# A minibinder against an Arenimonas STAS/SEC14 domain protein

The starting design is an 89-residue minibinder that rests its first and third helices against a STAS/SEC14 domain-containing protein from Arenimonas. Nothing here comes from a binding measurement; every structure and effect is predicted.

Target sequence: MTWKVQYLADEDVVQVTAQGLHDRAMLRELTRDAVAAGHRHGTPRFLIDHRLTRLALGTAEIFDMPKRGEDAGFGNQLRIAILIDADGPARADFEFYAVQCGNLGIHFMRLFFDRDQAMEWLKSDRRPPG

Starting design: MSEDLKKLLKKQLKQAEKSDDEEVRKEVKKKLKKVVKYVDEEEEFRKKGDEKGAEKARAKKMIQHVEIQRILKKDKKRREKKKKKKKKQ

The two are predicted to dock like this:
Amino acid sequence: MTWKVQYLADEDVVQVTAQGLHDRAMLRELTRDAVAAGHRHGTPRFLIDHRLTRLALGTAEIFDMPKRGEDAGFGNQLRIAILIDADGPARADFEFYAVQCGNLGIHFMRLFFDRDQAMEWLKSDRRPPG
Amino acid sequence: MSEDLKKLLKKQLKQAEKSDDEEVRKEVKKKLKKVVKYVDEEEEFRKKGDEKGAEKARAKKMIQHVEIQRILKKDKKRREKKKKKKKKQ
């Protein structure tokens, strides 16, 4: 198993912990599992821990991924914190994804190196501008 | 170089050419040339069986892609602010 989905009741957050090499199909399934858990527990807050993840994706695949993203029925309350390893081999891949998300006006997702900062953001009422 | 990557590079160049800022156009072109360079380096290392070298070259390529997208995002925001200010005058 290359990812696990947990509901953190105290924080009201769906946590996904991923590891190993992920391709596009695996990321799509991971997203589907997370979304289902969000609906099951009634929370729009997601922590996706990719600190142990490597990506088997080409640049063009990463560039096109945000175009297929949806709020998945959470409206403007959706928040996705992606936790990555600052020294990990996938950092540039995730940064490219995040910049492309921003270019498309996708503001419900943010990258973090620090779990506490990610959880603090997920709990805040602040919305990204624009 | 893959056809998908060629399409991406052309798209990024097209985005840069929308800018009225010559430095944005020059800088994106420069970084696109570096992307091609690191693609070639990655291929050479894999041909030699040097997987560590290939991974390092790939990371350098991805860093250039991040920088290109950051430049294009900043320029797009600047152009949009210009349009809004012009409409209010």

Helix 3 makes most of the contact. Its Met62, His65 and Val66 gather around the target's Phe96, its Arg58 forms a salt bridge with the target's Asp93, and its Arg70 and Lys73 reach the target's Val99 and Asn103. From helix 1, Leu8 meets the target's Phe63.

All replacements are in the binder. Each variant is compared with the parent sequence, the best design up to that point.

## Along helix 3

What are alanine in place of Gln69 and leucine in place of Arg70 likely to do to binding?

Result: Likely diminish it. In the parent sequence, Gln69 hydrogen-bonds to the target's Gln100 and Arg70 lies against the target's Val99. The variant cannot be placed reliably on the target, and we cannot say which replacement is responsible.

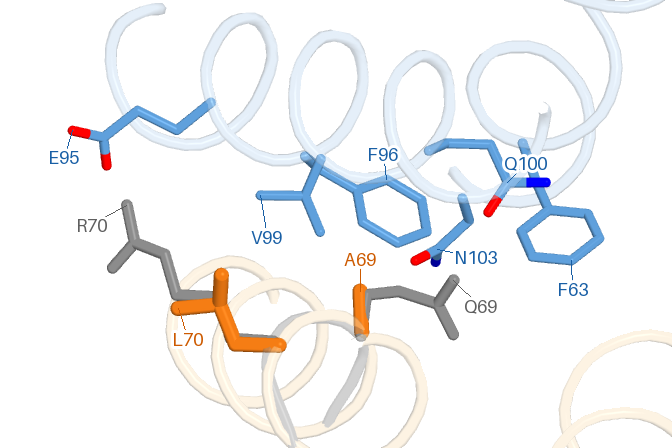
Alanine at 69 and leucine at 70 near the target's Val99 and Gln100, with old side chains gray, new ones orange and target residues blue. Throughout, dashed lines are the polar contacts of just the one model drawn; a bond that most other predictions lack is treated as absent in the text.

In which direction does methionine in place of Lys61 shift affinity?

Result: Downward; affinity likely drops. Lys61 only grazes the target's Thr59, yet with methionine the binding arrangement becomes uncertain. So faint a contact does not explain the loss.

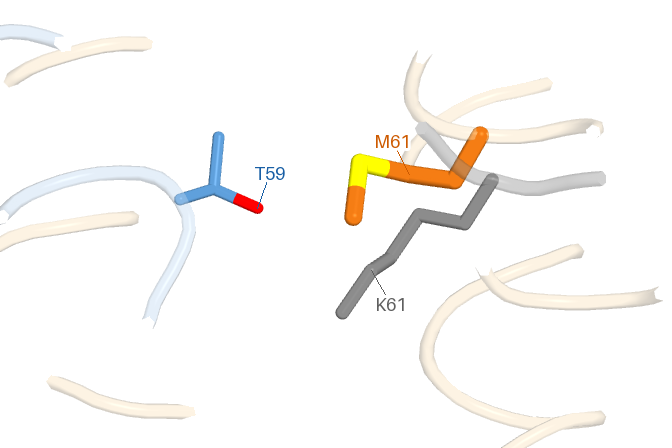
Methionine in place of Lys61, beside the target's Thr59.

Does histidine in place of Gln69 weaken or strengthen the grip?

Result: It is predicted to weaken it, and no dependable complex emerges. Histidine can form hydrogen bonds, but its rigid ring may not fit where the flexible glutamine reaches the target's Gln100.

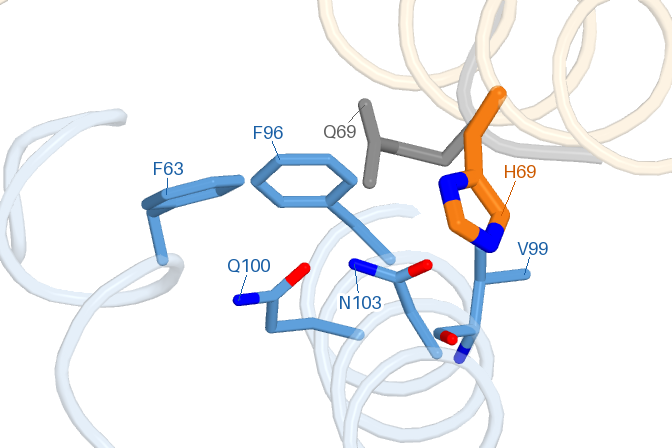
Histidine in place of Gln69, near the target's Phe96, Val99 and Gln100.

## Around the target's phenylalanines

With lysine in place of Leu8, would the binder lose grip?

Result: Yes, its grip is expected to loosen. Leu8 covers the target's Phe63, whereas the variant finds no clear seat. A charged side chain is probably a poor cover for that nonpolar ring.

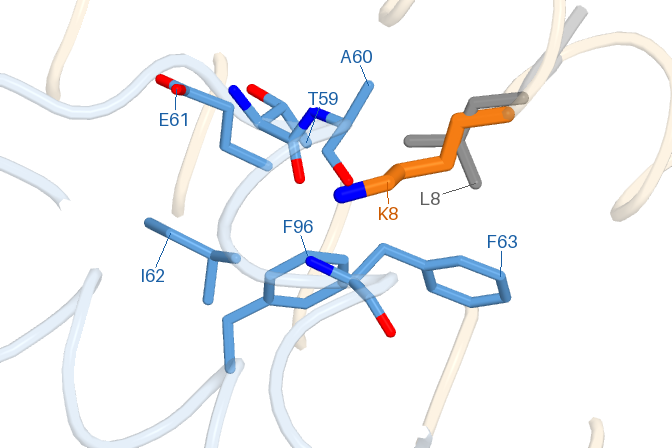
Lysine in place of Leu8, overlaid on the parent's pose near the target's Thr59 and Phe63.

What is glutamate in place of Val66 likely to do to binding?

Result: Likely reduce it, leaving the placement in doubt. Val66 sits against the target's Glu95 and Phe96, so glutamate would presumably bring a negative charge beside both a like charge and a hydrophobic ring.

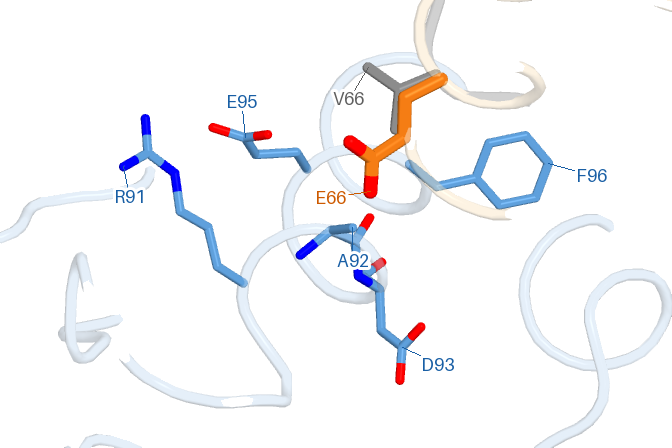
Glutamate in place of Val66, overlaid on the parent's pose near the target's Glu95 and Phe96.

Which way does affinity move with tyrosine in place of both His65 and Gln69?

Result: Downward, by prediction. His65 lies against the target's Thr59 and Phe96, and Gln69 bonds to the target's Gln100; the variant has no trustworthy fit. Crowding is plausible, though either tyrosine could be the cause.

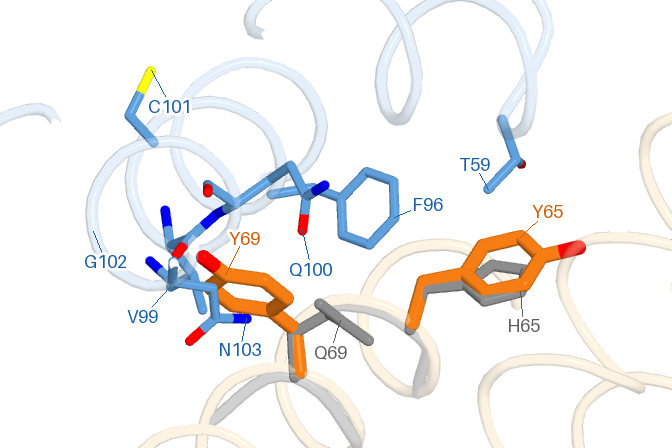
Tyrosines at 65 and 69, overlaid on the parent's pose near the target's Thr59, Phe96 and Gln100.

Does arginine in place of Gln69 loosen or tighten the hold?

Result: It likely loosens it. The hydrogen bond to the target's Gln100 gives way to an uncertain complex. As with histidine, a larger side chain may lack room here.

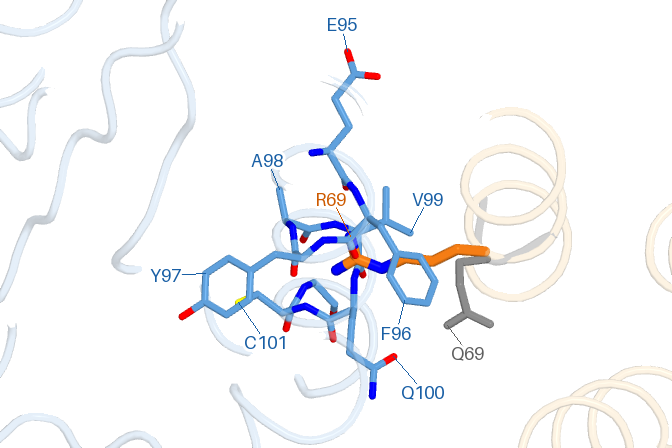
Arginine in place of Gln69, overlaid on the parent's pose near the target's Phe96, Val99 and Gln100.

## Facing the target's Ala92 and Asp93

With glycine in place of Arg58 and asparagine in place of Met62, would the binder lose grip?

Result: Yes, it likely would, and its position becomes unclear. Besides its salt bridge, Arg58 hydrogen-bonds to the backbone of the target's Leu57, while Met62 nestles among the target's Thr59, Ala92, Asp93 and Phe96. Losing either the charge or the nonpolar filling could account for this.

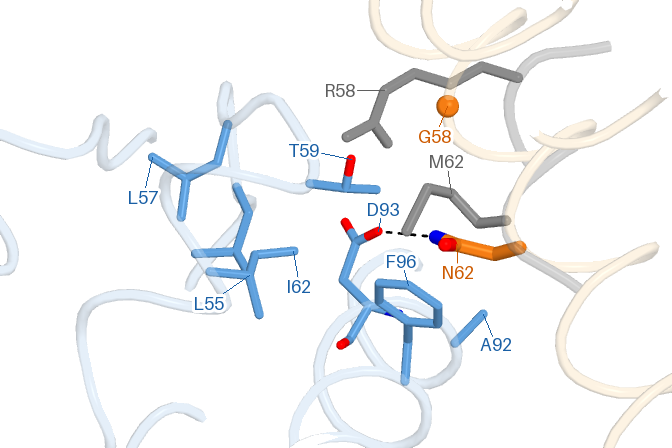
Glycine at 58 and asparagine at 62, near the target's Leu57, Asp93 and Phe96.

What is tryptophan in place of Ile63 likely to do to binding?

Result: Likely nothing much. Ile63 just brushes the target's Ala92, whereas tryptophan spreads over the target's Arg91, Ala92 and Glu95. Covering this largely charged surface apparently earns little, and the parent sequence stays.

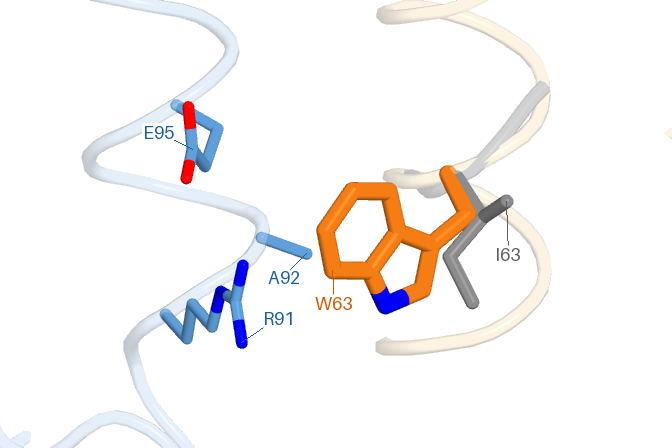
Tryptophan in place of Ile63, beside the target's Arg91, Ala92 and Glu95.

In which direction does alanine in place of Arg58 shift affinity?

Result: Downward; affinity likely falls, and the binder no longer docks convincingly. Alanine can neither pair with the target's Asp93 nor reach the backbone of its Leu57. This single replacement suggests that the arginine is an anchor in its own right.

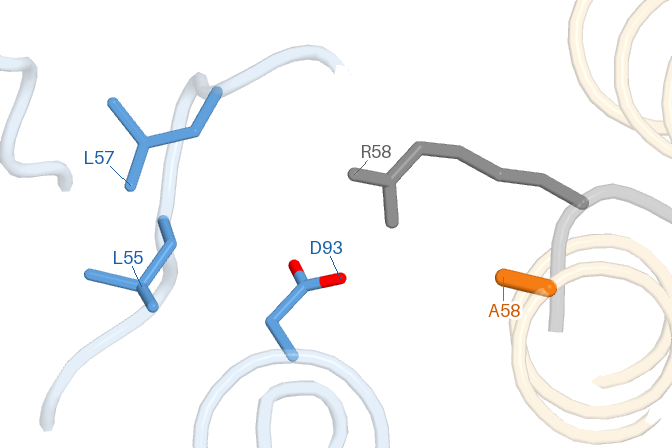
Alanine in place of Arg58, near the target's Leu57 and Asp93.

## Helix 1 and position 69

Does phenylalanine in place of Asp4 weaken or strengthen the grip?

Result: It is expected to weaken it. Asp4 only skims the target's Ala60, and the variant has no settled position. The contacts give no clear reason, though a bulky ring may not suit this edge.

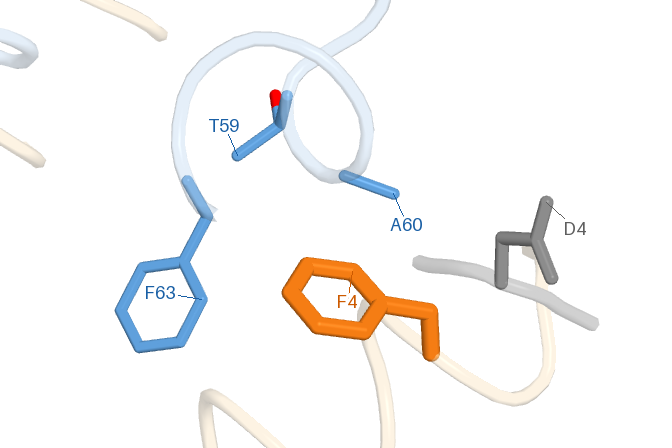
Phenylalanine in place of Asp4, near the target's Thr59, Ala60 and Phe63.

With tyrosine in place of Lys11 and alanine in place of Gln69, would the binder lose grip?

Result: No, its grip is predicted to tighten, and this variant becomes the parent sequence. Lys11 sits near the like charge of the target's Lys67; tyrosine removes that charge and leans on the target's Phe63. Ala69 gives up the bond to the target's Gln100 and lightly touches the target's Phe96, Val99 and Asn103. That hydrogen bond is therefore dispensable here, although neither replacement can take the credit alone.

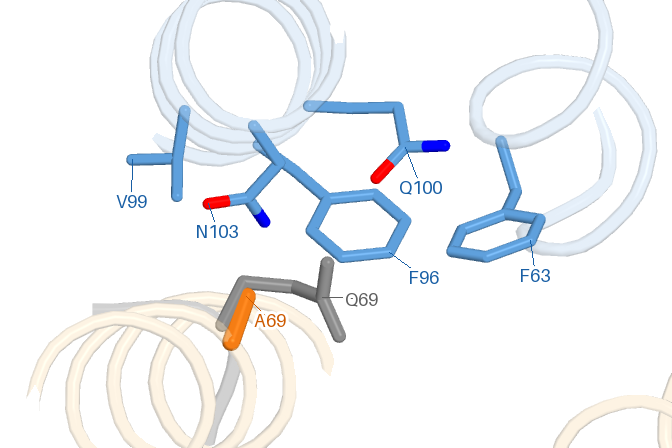
Alanine in place of Gln69, near the target's Phe96, Val99, Gln100 and Asn103.

## The rim of the interface

What is valine in place of Ala59 likely to do to binding?

Result: Likely enhance it greatly, and valine is carried forward. Ala59 grazes the target's Ala92, while valine grazes the target's Pro89, in a loop. The binder's Arg58 also moves its hydrogen bond from the backbone of the target's Leu57 to that of Pro89. This rearrangement may matter more than valine's own light touch.

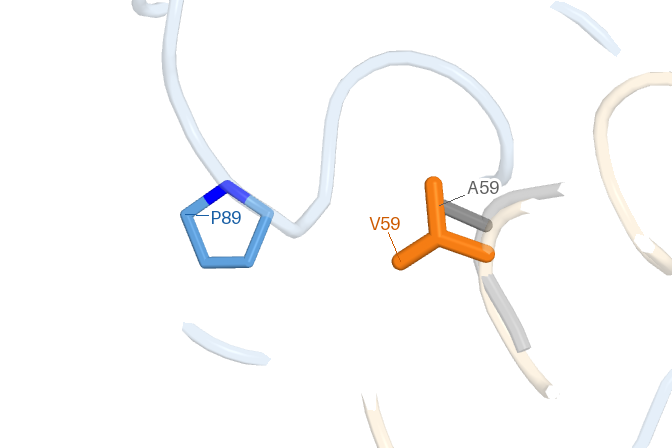
Valine in place of Ala59, beside the target's Pro89.

Which way does affinity move with tryptophan in place of Asp4 and methionine in place of Ala69?

Result: Sharply downward, by prediction, with no credible complex. In the parent sequence, Asp4 skims the target's Ala60 and Ala69 now fits against the target's Phe96 and Val99. Both positions have already fared poorly with larger side chains, so either could be responsible.

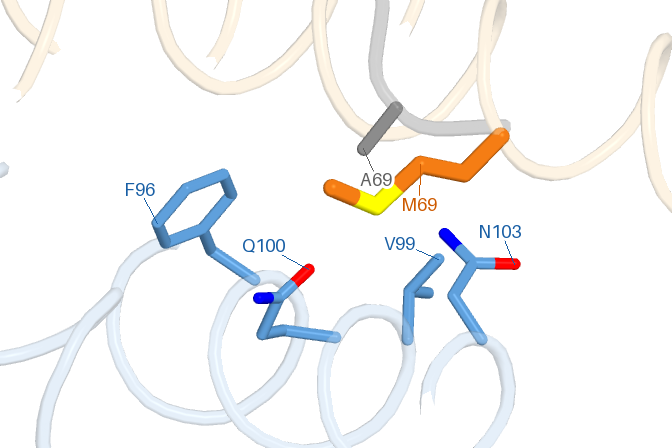
Methionine in place of Ala69, near the target's Phe96, Val99 and Gln100.

In the current parent sequence, does methionine in place of Lys61 weaken or strengthen the grip?

Result: It is predicted to weaken it greatly, again leaving the placement uncertain. Lys61 still makes only glancing contact with the target's Thr59, so the cause remains unexplained.

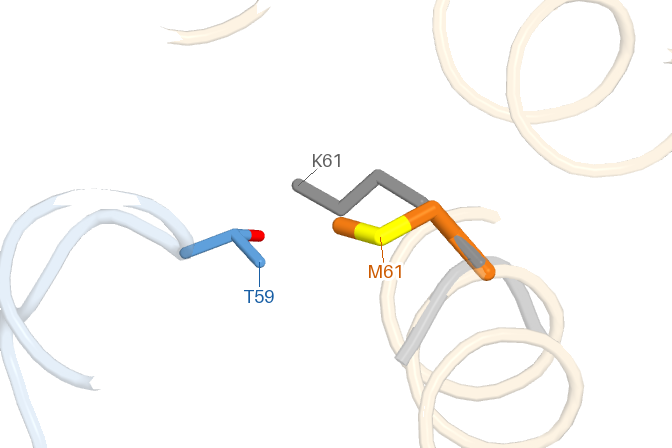
Methionine in place of Lys61, overlaid on the parent's pose beside the target's Thr59.

With methionine in place of Leu8 and aspartate in place of Glu55, would the binder lose grip?

Result: Yes, its predicted grip loosens a great deal. Met8 keeps leucine's contacts with the target's Thr59 and Phe63 and adds Phe96, while the shorter Asp55 loses glutamate's light touch on the target's Pro89. The binder's Arg58 swings from Pro89 back to the target's Leu57, and its Val66 leaves the target's Ala92. Whichever replacement drives this, the shift seems to outweigh the added contact.

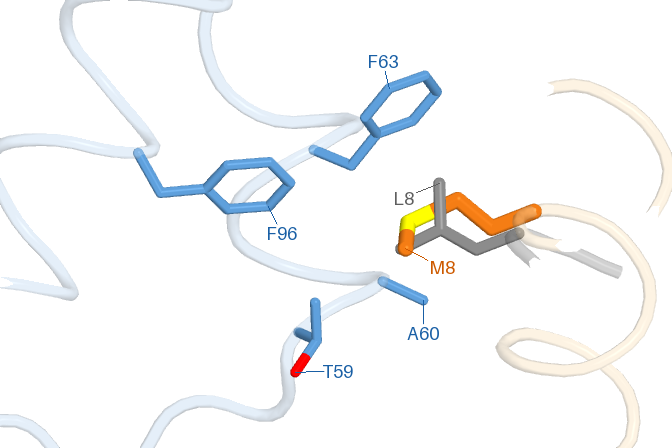
Methionine in place of Leu8, near the target's Thr59, Phe63 and Phe96.

What is glutamine in place of Val59 likely to do to binding?

Result: Likely enhance it, and glutamine is kept. Where valine only brushes the target's Pro89, glutamine rests firmly against it. Its extra reach probably helps, and a polar tip may be comfortable at the rim.

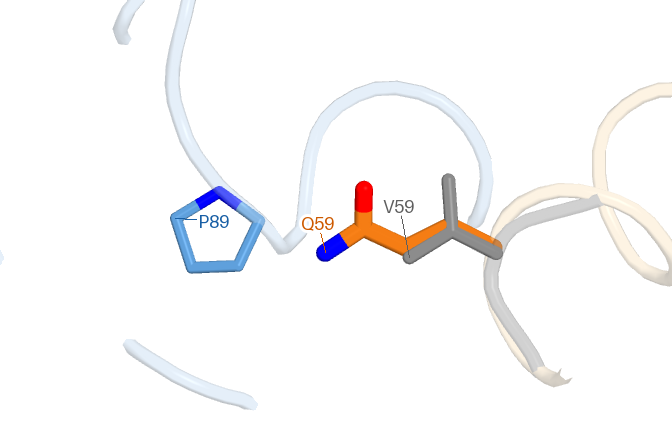
Glutamine in place of Val59, beside the target's Pro89.

## From the target's Phe63 to its Asn103

In which direction does phenylalanine in place of both Gln12 and His65 shift affinity?

Result: Upward; affinity likely rises, and both join the parent sequence. Gln12 only grazes the target's Phe96, whereas Phe12 lies against both Phe63 and Phe96 of the target. Phe65 keeps histidine's partners, the target's Thr59 and Phe96, with a more hydrophobic ring. Together they plausibly complete an aromatic cluster, but their separate shares are unknown.

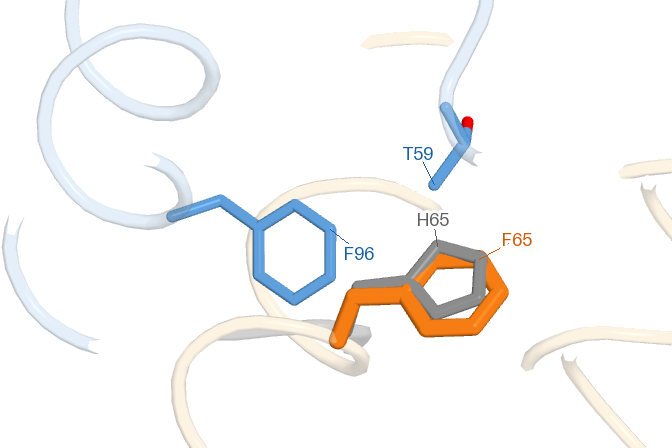
Phenylalanine in place of His65, beside the target's Thr59 and Phe96.

Does glycine in place of Lys73 weaken or strengthen the grip?

Result: It is predicted to strengthen it, and glycine is kept. Lys73 by now only skims the target's Val99, Gly102 and Asn103, and glycine retains just a light touch on Asn103. The binder's Ala69 gains a backbone hydrogen bond to that asparagine, perhaps because removing the long side chain allows a closer approach.

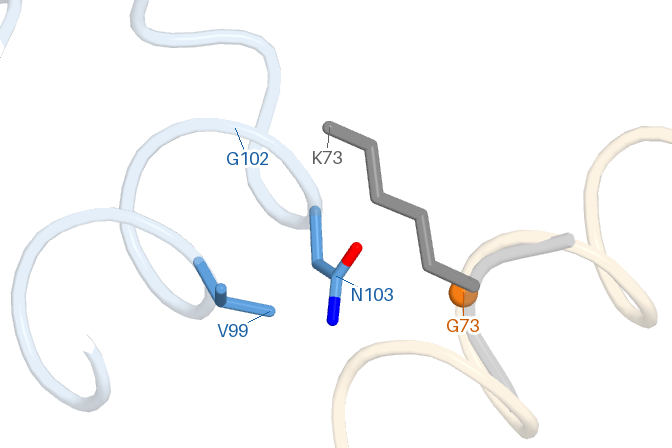
Glycine in place of Lys73, near the target's Val99, Gly102 and Asn103.

## What the target wants

This last variant is the best overall, with a confidently modelled interface and predicted binding far better than the start. It carries Tyr11, Phe12, Gln59, Phe65, Ala69 and Gly73.

Final design: MSEDLKKLLKYFLKQAEKSDDEEVRKEVKKKLKKVVKYVDEEEEFRKKGDEKGAEKARQKKMIQFVEIARILGKDKKRREKKKKKKKKQ

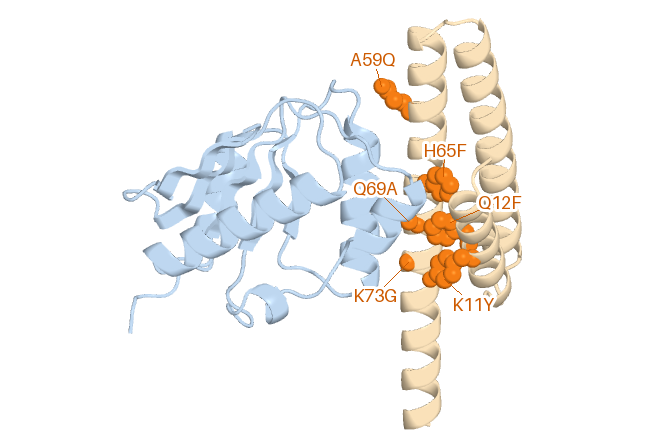
The final complex, with the target pale blue, the binder pale orange and the side chains that differ from the start as orange spheres.

The predictions favor a nonpolar and aromatic cover for the target's Phe63 and Phe96, supplied by the binder's Leu8, Tyr11, Phe12, Met62, Phe65 and Val66. On one side, they favor arginine at binder position 58, holding the target's Asp93 and Pro89 backbone, with a side chain at 59 long enough to rest on Pro89. On the other, they favor small residues at 69 and 73 near the target's Asn103, with Arg70 retained against the target's Val99.

They argue against charges at binder positions 8 and 66, bulk at 4 and 69, stripping away Arg58, and methionine at 61. Extra contact alone, as with tryptophan at 63, brings no predicted gain.